# Mutating an antibody Fv against a Polyporaceae zinc-binding domain protein

The target was a reverse transcriptase zinc-binding domain-containing protein from Polyporaceae.

Target sequence, possibly a single domain: MAEVDSSMPSKEFDALLEGIPRRHANLLVQFRTNHVPLQSYLHRFGRAPDATCPTCLQEPETVAHYLFACPTYSLHRAIHFRTLCFSGRTLRTLLNSRDALRPLFAYINTTGRLRTVFGTLPDPCPDDDDTV

Starting Fv, numbered sequentially along each chain: VH: QVQLVQSGAEVKKPGSSVKVSCKASGYTITNYSMHWVRQAPGQGLEWMGIINPKTGSTYYNQRFKGRVTITADESTSTAYMELSSLRSEDTAVYYCARLPTLTNNKAYWGQGTLVTVSS VL: DIVMTQTPLSLSVTPGQPASISCRSSQSLEDLLGNLRLHWYLQKPGQSPQLLIYKGSNRASGVPDRFSGSGSGTDFTLKISRVEAEDVGVYYCMQDYSFPYTFGQGTKLEIK

Predicted structure:
């Protein structure tokens, strides 16, 4: 079982999680541990007939595909990730940076891909990054 | 020796429908998505849509506004594209294709099916 | 929709001479994984399209090394170092970065 992001020590990640609501923290952990119910995960555990992305129909739906490459969501990335620098557009930085929390969850919400499992997740930092 | 063999040319009247078949051989049709692309005479290529034959899921170019239906039948290894409410501007050669992905760099195209829409 | 603009639309080349075809996209075709979502196809007279170059610069199997692709962002180039008679046809760039997938309008290559 490979983690999606194994480069960050658990101490720094735990500190990141303390500043956000539990629902957001739980989903972020699932992304980092490769346990988010995207099609590659569902296929790996026998819950889907194949790993093919259900929206673009062309590539396996991995965490990397969902976040960075799926042609169905190219506009969503252009809108929500535009403020992230190119060197910060990695799984490591997207999943472990406080500056990425709001863009990431806006992306998750507006794609709607995970809505049937997690519902709509409110802005983790509505008007203040220190708000929990 | 992957092959995609399409049904023969058709002549249709405006307002009718056409259904073009694409029989795949040399691979298992449910392992790869199938695309449909058309080319009006003397014109370029226009992407119409895609199907995952394993699940039946489709995505269509919105330019066809619900006139296109793509299906697949695993038991006959055949994909189909149906275009309804035909107009003269739908006169084109229609291709089925298996296009490259990030993990597979091969492309295969059917021989094309000429559909002529005339009154 | 991503607009793909090819120049020139027509090209006449003496055999043995080089040819260059430009493709410009209305937005960047580099996905966030660093893949160039730009491909080149050749449609020879009376034939179906065939893949020449995938992901910007990779030659498809069986494609001669006189064909090369380059470019990044919004600007891409297909080069033929020495044109041969069998290279006659229409060349298309194609993007699969964003739905709907789109093609350039084509560049017809002819022999002088």
């Amino acid at each position: 079982m490979a983690e999606v992001d194994s480069s960050m020590p658990s101490k720094e990640f735990d500190a990141l999680l303390e500043g956000i609501p539990r629902r957001h923290a739980n989903l972020l952990v699932q992304f980092r541990t490769n346990h988010v119910p995207l099609q590659s995960y569902l296929h790996r555990f026998g819950r889907a007939p194949d790993a093919t992305c259900p929206t673009c129909l062309q590539e396996p739906e991995t965490v990397a595909h969902y976040l960075f490459a799926c042609p169905t969501y190219s506009l969503h990335r252009a809108i929500h990730f535009r403020t992230l620098c190119f060197s910060g557009r990695t799984l490591r930085t997207l999943l472990n940076s406080r500056d990425a929390l709001r863009p990431l969850f806006a992306y998750i919400n507006t794609t709607g891909r995970l809505r049937t499992v997690f519902g709509t997740l409110p802005d983790p930092c509505p008007d203040d990054d220190d708000t929990v | 020796q992957v092959q995609l063999v399409q049904s023969g040319a058709e002549v249709k009247k405006p307002g009718s429908s056409v259904k073009v078949s694409c029989k795949a051989s040399g691979y298992t049709i449910t392992n790869y998505s199938m695309h449909w692309v058309r080319q009006a005479p003397g014109q370029g290529l226009e992407w119409m849509g895609i199907i995952n034959p394993k699940t039946g899921s489709t995505y269509y170019n919105q330019r066809f506004k619900g006139r296109v239906t793509i299906t697949a039948d695993e038991s006959t290894s055949t994909a189909y594209m149906e275009l309804s409410s035909l107009r003269s501007e739908d006169t084109a050669v229609y291709y089925c294709a298996r296009l490259p992905t990030l993990t597979n760099n091969k492309a295969y195209w059917g021989q094309g099916t000429l559909v002529t829409v005339s009154s | 929709d991503i607009v793909m603009t090819q120049t020139p639309l027509s090209l006449s080349v003496t055999p043995g001479q080089p040819a260059s075809i430009s493709c410009r996209s209305s937005q960047s075709l580099e996905d966030l994984l660093g893949n160039l979502r730009l491909h080149w196809y050749l449609q020879k007279p009376g034939q179906s399209p065939q893949l020449l170059i995938y992901k910007g610069s990779n030659r498809a199997s069986g494609v001669p090394d006189r064909f090369s692709g380059s470019g990044s962002g919004t600007d891409f180039t297909l080069k033929i170092s020495r044109v041969e008679a069998e290279d006659v046809g229409v060349y298309y760039c194609m993007q699969d970065y964003s739905f709907p997938y789109t093609f350039g309008q084509g560049t017809k290559l002819e022999i002088k």

All structures and binding outcomes here were computed, not measured.

## Trial 1

Heavy Ser57Ile and Leu102Ile were combined with light Leu33Val and Tyr97Phe. On the target, heavy Ser57 had touched Leu57, heavy Leu102 had held Glu59, light Leu33 had covered Ala64, Phe68 and Ala69, and light Tyr97 had met Ser74. The set was expected to hurt badly. No reliable pose emerged to show why.

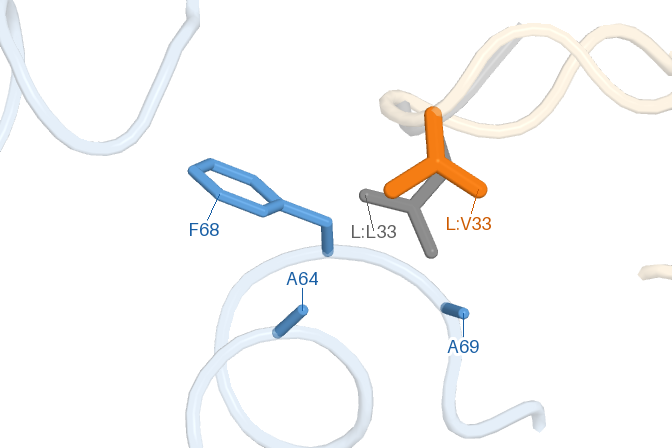
Light Leu33Val, with the old side chain gray, the new one orange and target Ala64, Phe68 and Ala69 blue. Only one of the repeated predictions is pictured each time, with dashes for its possible hydrogen bonds; the text goes by what most predictions agree on, which may be fewer bonds.

## Trial 2

Heavy Ile50Leu altered a residue lying against target Leu57 and Gln58, and heavy Tyr59Phe one that grazed target Thr55 and Leu57. These mutations were expected to hurt severely. The complex could not be modelled with confidence, so the cause stayed open and the starting design remained the current lead.

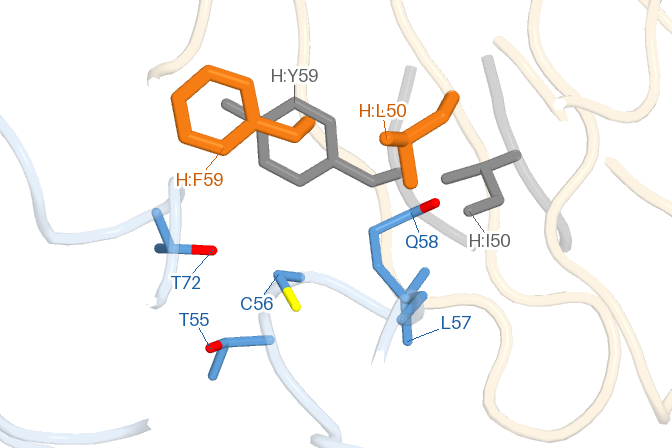
Heavy Ile50Leu and Tyr59Phe beside target Thr55, Leu57 and Gln58.

## Trial 3

Heavy Ser57Lys came with light Phe99Arg. The serine had touched target Leu57, while the phenylalanine had rested on target Cys56 and Pro71, sharing a backbone hydrogen bond with the latter. The pair was expected to help and became the current lead.

The lysine reached target Pro54, and the arginine hydrogen-bonded to target Thr72 and the Thr55 backbone. Target Gln58 traded bonds with heavy His35 and Pro100 for bonds with light Asp96 and Tyr101. Long polar side chains may have suited these target loops, though neither mutation was tested alone.

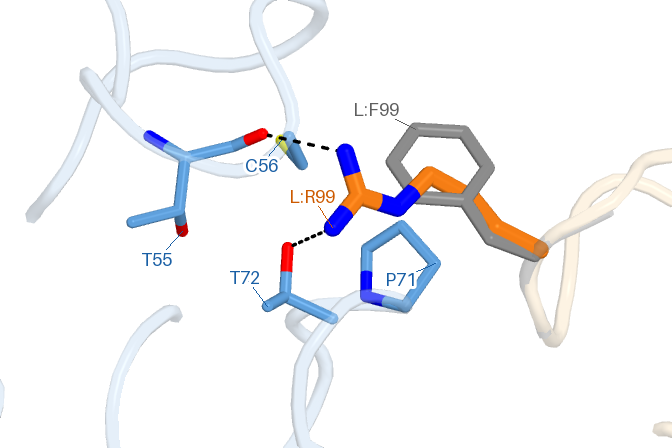
Light Phe99Arg among target Thr55, Cys56, Pro71 and Thr72.

## Trial 4

The light chain received Leu32Gly, Leu36Ser, Ser98Thr and Pro100Glu. Its Leu32 had contacted target Phe68 and Arg89, its Ser98 had hydrogen-bonded to target Ser74, and the other two had no consistent partner. Expected to help greatly, all four were carried into the current lead.

The glycine preserved a backbone hydrogen bond to target Phe68, while the threonine only brushed target Pro71 and Ser74. Target Gln58 left light Asp96 and bonded to heavy His35 and the backbones of heavy Leu99 and Pro100. Less bulk or freer loops perhaps let the Fv settle around that glutamine.

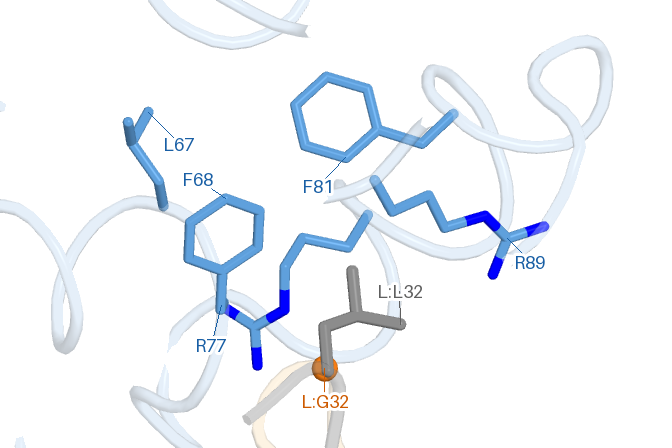
Light Leu32Gly facing target Phe68, Arg77, Phe81 and Arg89.

## Trial 5

Heavy Thr55Tyr and Tyr59Glu joined light Gln27Val and Gly32Val. The threonine had skimmed target Pro49 and Asp50, and the tyrosine target Leu57. The glutamine had no lasting contact, and the glycine had bonded to target Phe68. The combination was expected to hurt greatly.

Heavy Tyr55 added hydrogen bonds to target Gln39 and Asp50, but heavy His35 and Asn52 lost theirs. Light Val32 gained packing and gave up the backbone bond, possibly because its branched side chain crowded the approach.

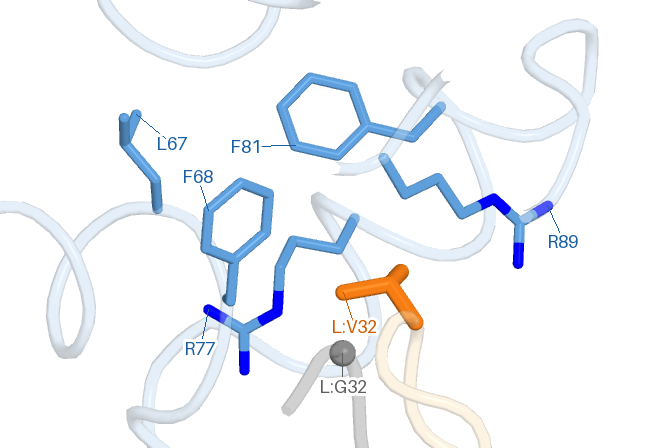
Light Gly32Val near target Phe68, Arg77 and Arg89.

## Trial 6

This trial made heavy Lys54Ser and Thr101Lys with light Asp31Gly and Arg99Leu. The old heavy residues had touched target Pro49, Asp50 and Gln58, and the light ones target Ala69, Thr55, Cys56 and Thr72. Together they were expected to hurt substantially.

Heavy Ser54 bonded to target Asp50, but light Leu99 retained only target Cys56, and light positions 31 and 33 both released target Ala69. Leucine cannot supply arginine's side-chain hydrogen bonds, which plausibly contributed.

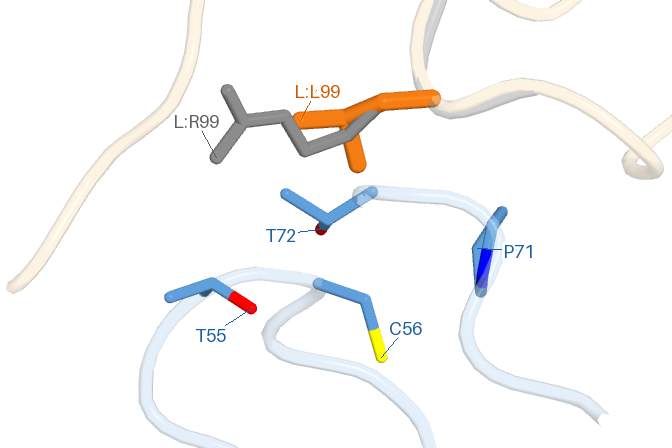
Light Arg99Leu with target Thr55, Cys56 and Thr72.

## Trial 7

Heavy Tyr59Thr and Leu102Lys replaced a marginal contact with target Leu57 and a leucine that held target Glu59 through packing and a backbone hydrogen bond. The pair was expected to hurt badly. Lysine near glutamate might have looked attractive, but no dependable pose was available to explain the result.

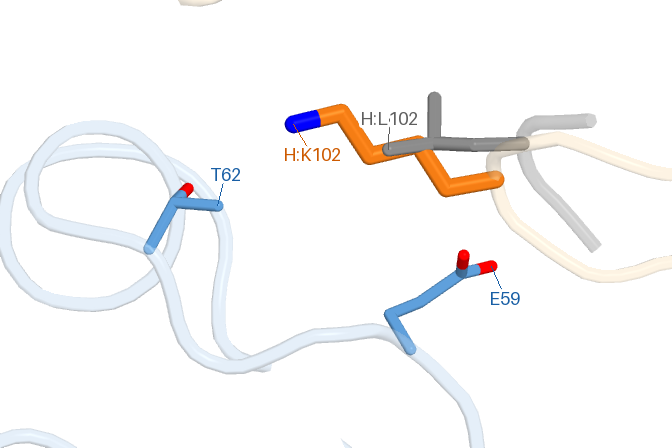
Heavy Leu102Lys laid onto the earlier design's pose, beside target Glu59 and Thr62.

## Trial 8

Heavy Ser33His changed a residue hydrogen-bonded to the target Leu57 backbone, and heavy Leu102Tyr changed the partner of target Glu59. They were expected to hurt severely. Either ring might have been too bulky, although the pose was too uncertain to tell.

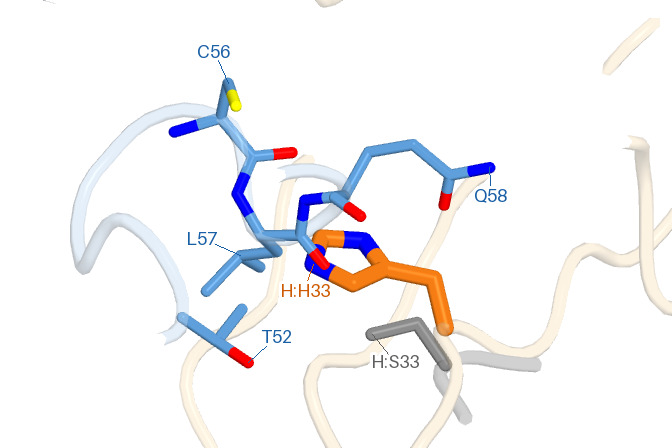
Heavy Ser33His laid onto the earlier design's pose, near target Cys56, Leu57 and Gln58.

## Trial 9

Heavy Tyr59Phe accompanied the reversion light Thr98Ser. The tyrosine had lightly touched target Leu57, and the threonine target Pro71 and Ser74. This was expected to hurt. The phenylalanine still grazed target Leu57 and the serine only target Pro71, differences too small to explain the outcome.

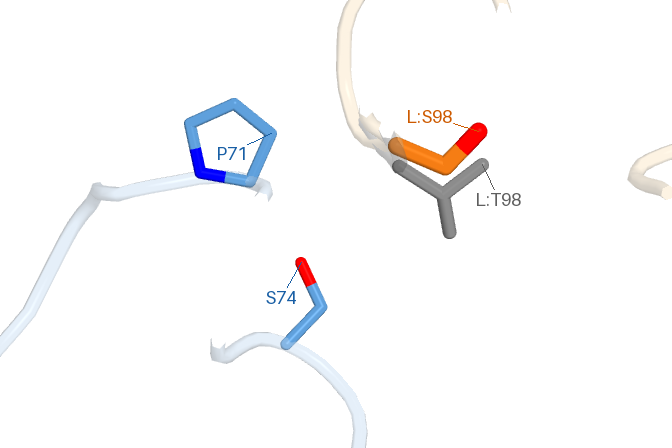
Light Thr98Ser beside target Pro71 and Ser74.

## Trial 10

Heavy His35Ile was paired with light Asp31Ser. The histidine had hydrogen-bonded to target Gln58, and the aspartate had leaned on target Ala69. The mutations were expected to hurt greatly.

The isoleucine made no stable contact, and the serine merely skimmed target Phe68. Target Gln58 also lost heavy Ile50, Leu99 and Pro100, turning to light Arg37 and Tyr101. Removing a polar partner probably helped unseat its amide.

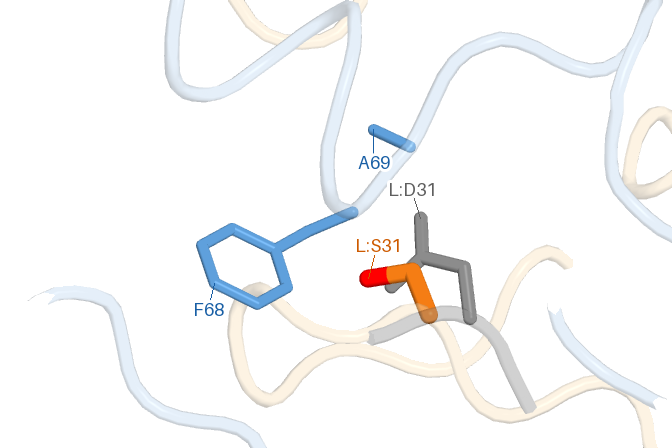
Light Asp31Ser next to target Phe68 and Ala69.

## Trial 11

Light Asp31Ser returned with light Tyr97Leu, at positions that had rested on target Ala69 and Ser74 respectively. This pairing was expected to hurt badly.

Both packing contacts disappeared, though the leucine kept a backbone bond to target Ser74. Heavy Leu99 and Pro100 also released target Gln58, suggesting that light-chain packing influenced how the heavy chain sat.

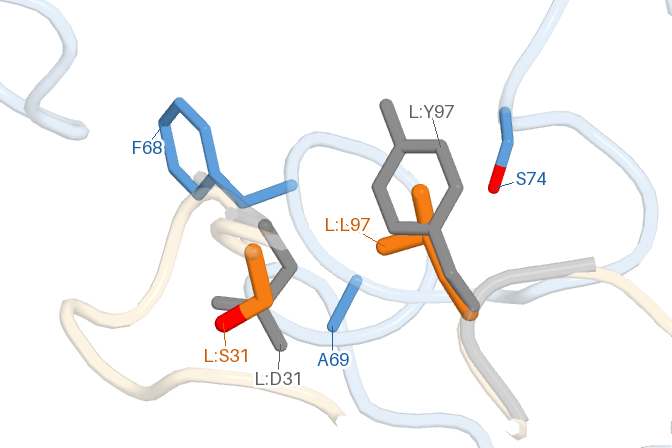
Light Tyr97Leu and Asp31Ser with target Phe68, Ala69 and Ser74.

## Trial 12

Heavy Ser33Gly and light Leu33Val came next. The serine had bonded to the target Leu57 backbone, and the leucine had covered target Phe68 and Ala69. The two were expected to hurt.

The glycine formed backbone bonds with target Leu57 and Gln58, while the valine met target Phe68, Arg77 and Phe81. These gains perhaps failed to offset losses that included the bond from heavy His35 to target Gln58.

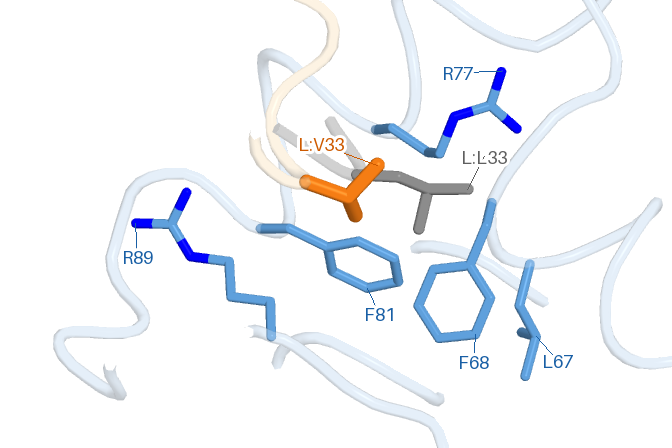
Light Leu33Val near target Phe68, Arg77 and Phe81, with the old binder laid onto the new pose.

## Trial 13

Heavy Lys57Asn and Ala107Ser were combined with the light reversions Gly32Leu and Glu100Pro. The lysine had touched target Pro54 and Leu57, the glycine had bonded to target Phe68, and the others had no regular contact. The set was expected to hurt severely.

The leucine kept the backbone bond and packed broadly, but the asparagine lost target Pro54. Target Gln58 swapped heavy His35, Leu99 and Pro100 for light Asp96. This reversed the rearrangement in trial 4, hinting that light Gly32, Glu100 or both had supported it.

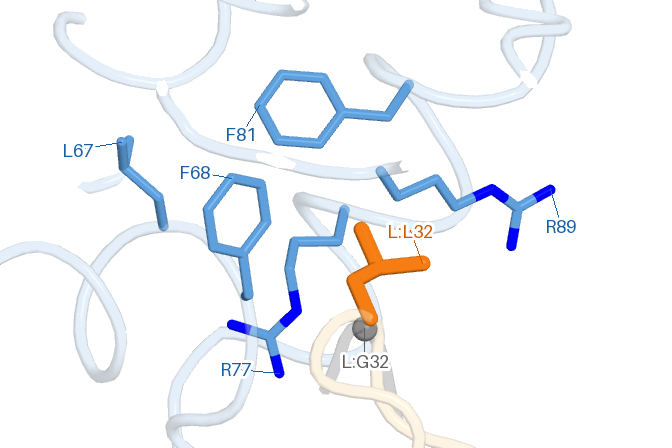
Light Gly32Leu among target Phe68, Arg77, Phe81 and Arg89.

## Trial 14

Heavy Pro100Ser and light Tyr97Phe altered residues whose backbones bonded to target Gln58 and Ser74 respectively, with the tyrosine also resting on its partner. They were expected to make little difference, and the current lead stood. All these contacts survived, so neither the proline ring nor the tyrosine hydroxyl seemed essential.

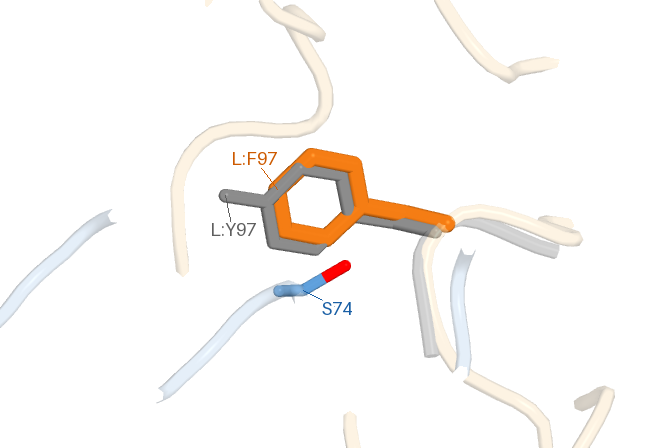
Light Tyr97Phe beside target Ser74.

## Trial 15

Heavy Thr58Trp and light Thr98Leu replaced threonines at the fringe, the first near target Leu57 and the second near target Pro71 and Ser74. The pair was expected neither to help nor to hurt appreciably and was not kept.

The leucine found target Leu75, while target Gln58 exchanged heavy Leu99 for light Tyr101. The tryptophan stayed marginal, and both positions apparently had room to spare.

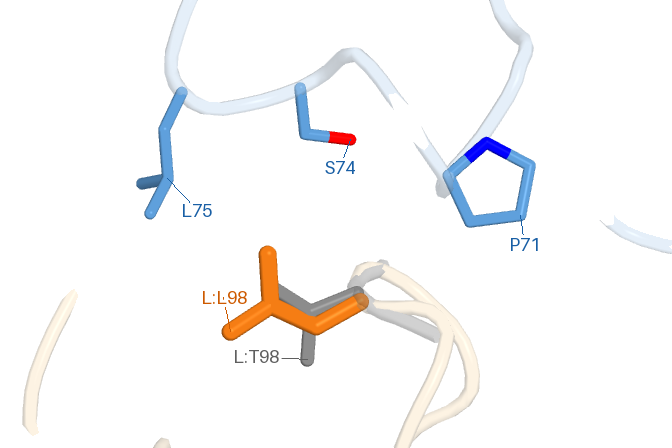
Light Thr98Leu with target Pro71, Ser74 and Leu75.

## Trial 16

Heavy Leu99Tyr and Thr101His changed two partners of target Gln58, one bonding through its backbone and the other packing. These were expected to hurt greatly.

The pose shifted, leaving the tyrosine without a steady partner and the histidine with only glancing contacts. Heavy His35 lost target Gln58 too. The rings were probably too large for this stretch of CDR-H3.

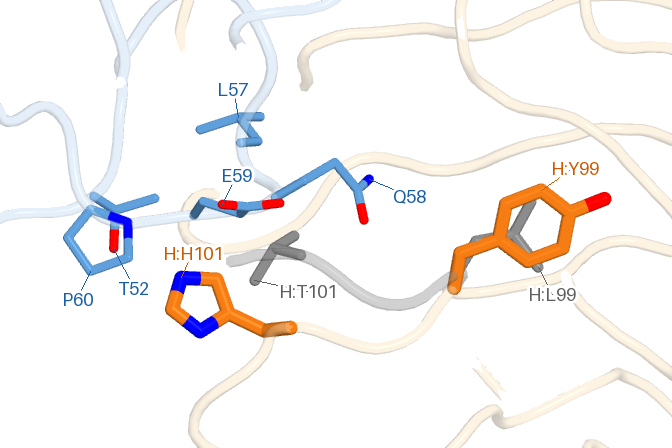
Heavy Thr101His and Leu99Tyr near target Thr52, Leu57 and Gln58, with the old binder laid onto the new pose.

## Trial 17

Heavy Asn52Arg, Thr55Trp and Leu102Trp came with light Asp31Tyr. The asparagine had bonded to target Asp50, the threonine had grazed target Pro49 and Asp50, the leucine had held target Glu59, and the aspartate had touched target Ala69. The group was expected to hurt badly.

The arginine formed a salt bridge with target Asp50, and both tryptophans widened their packing. However, backbone bonds from heavy Leu99 and Pro100 to target Gln58, and from light Gly32 to target Phe68, vanished. The added bulk may have propped the surfaces apart.

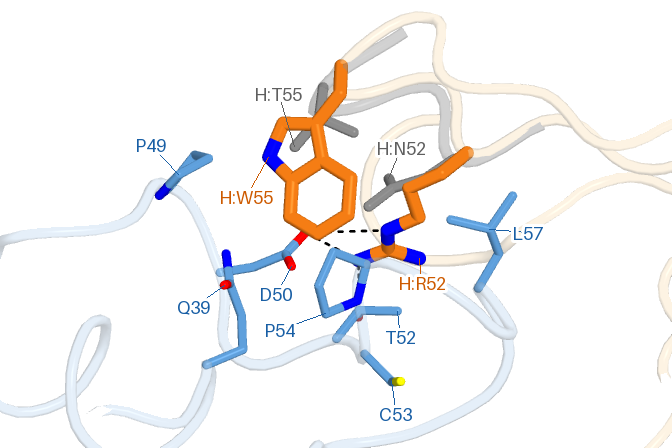
Heavy Thr55Trp and Asn52Arg among target Gln39, Asp50, Thr52 and Leu57.

## The final design and what the predictions favored

The best design came from trial 4, carrying heavy Ser57Lys and light Leu32Gly, Leu36Ser, Ser98Thr, Phe99Arg and Pro100Glu. It was predicted to bind far better than the start, with a confidently modelled interface.

Final sequence: VH: QVQLVQSGAEVKKPGSSVKVSCKASGYTITNYSMHWVRQAPGQGLEWMGIINPKTGKTYYNQRFKGRVTITADESTSTAYMELSSLRSEDTAVYYCARLPTLTNNKAYWGQGTLVTVSS VL: DIVMTQTPLSLSVTPGQPASISCRSSQSLEDGLGNSRLHWYLQKPGQSPQLLIYKGSNRASGVPDRFSGSGSGTDFTLKISRVEAEDVGVYYCMQDYTREYTFGQGTKLEIK

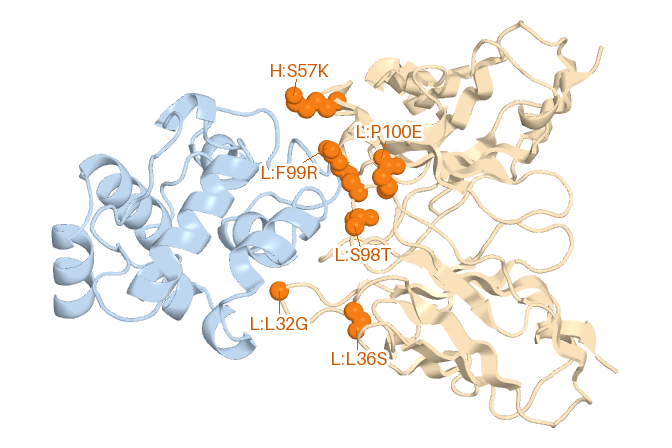
The final complex, with the target pale blue, the binder pale orange and side chains that differ from the start as orange spheres.

The predictions favored enclosing target Gln58 with polar heavy His35, aliphatic Ile50, compact Thr101 and the backbones of heavy residues 99 and 100. Nearby, they favored small polar heavy Ser33 and Asn52 for target Leu57 and Asp50, heavy lysines 54 and 57 against target prolines, and heavy Leu102 on target Glu59.

On the light chain, they favored Asp31, Gly32 and Leu33 against target Phe68 and Ala69, an aromatic residue 97 on target Ser74, and Arg99 donating a hydrogen bond to the target Thr55 backbone. Because mutations came in groups, these individual preferences remained inferences.

The predictions disfavored combinations that replaced heavy Tyr59, heavy Leu102 or light Asp31, enlarged light Gly32, or put aromatic rings into CDR-H3. Close backbone pairing generally appeared to be worth more than extra packing.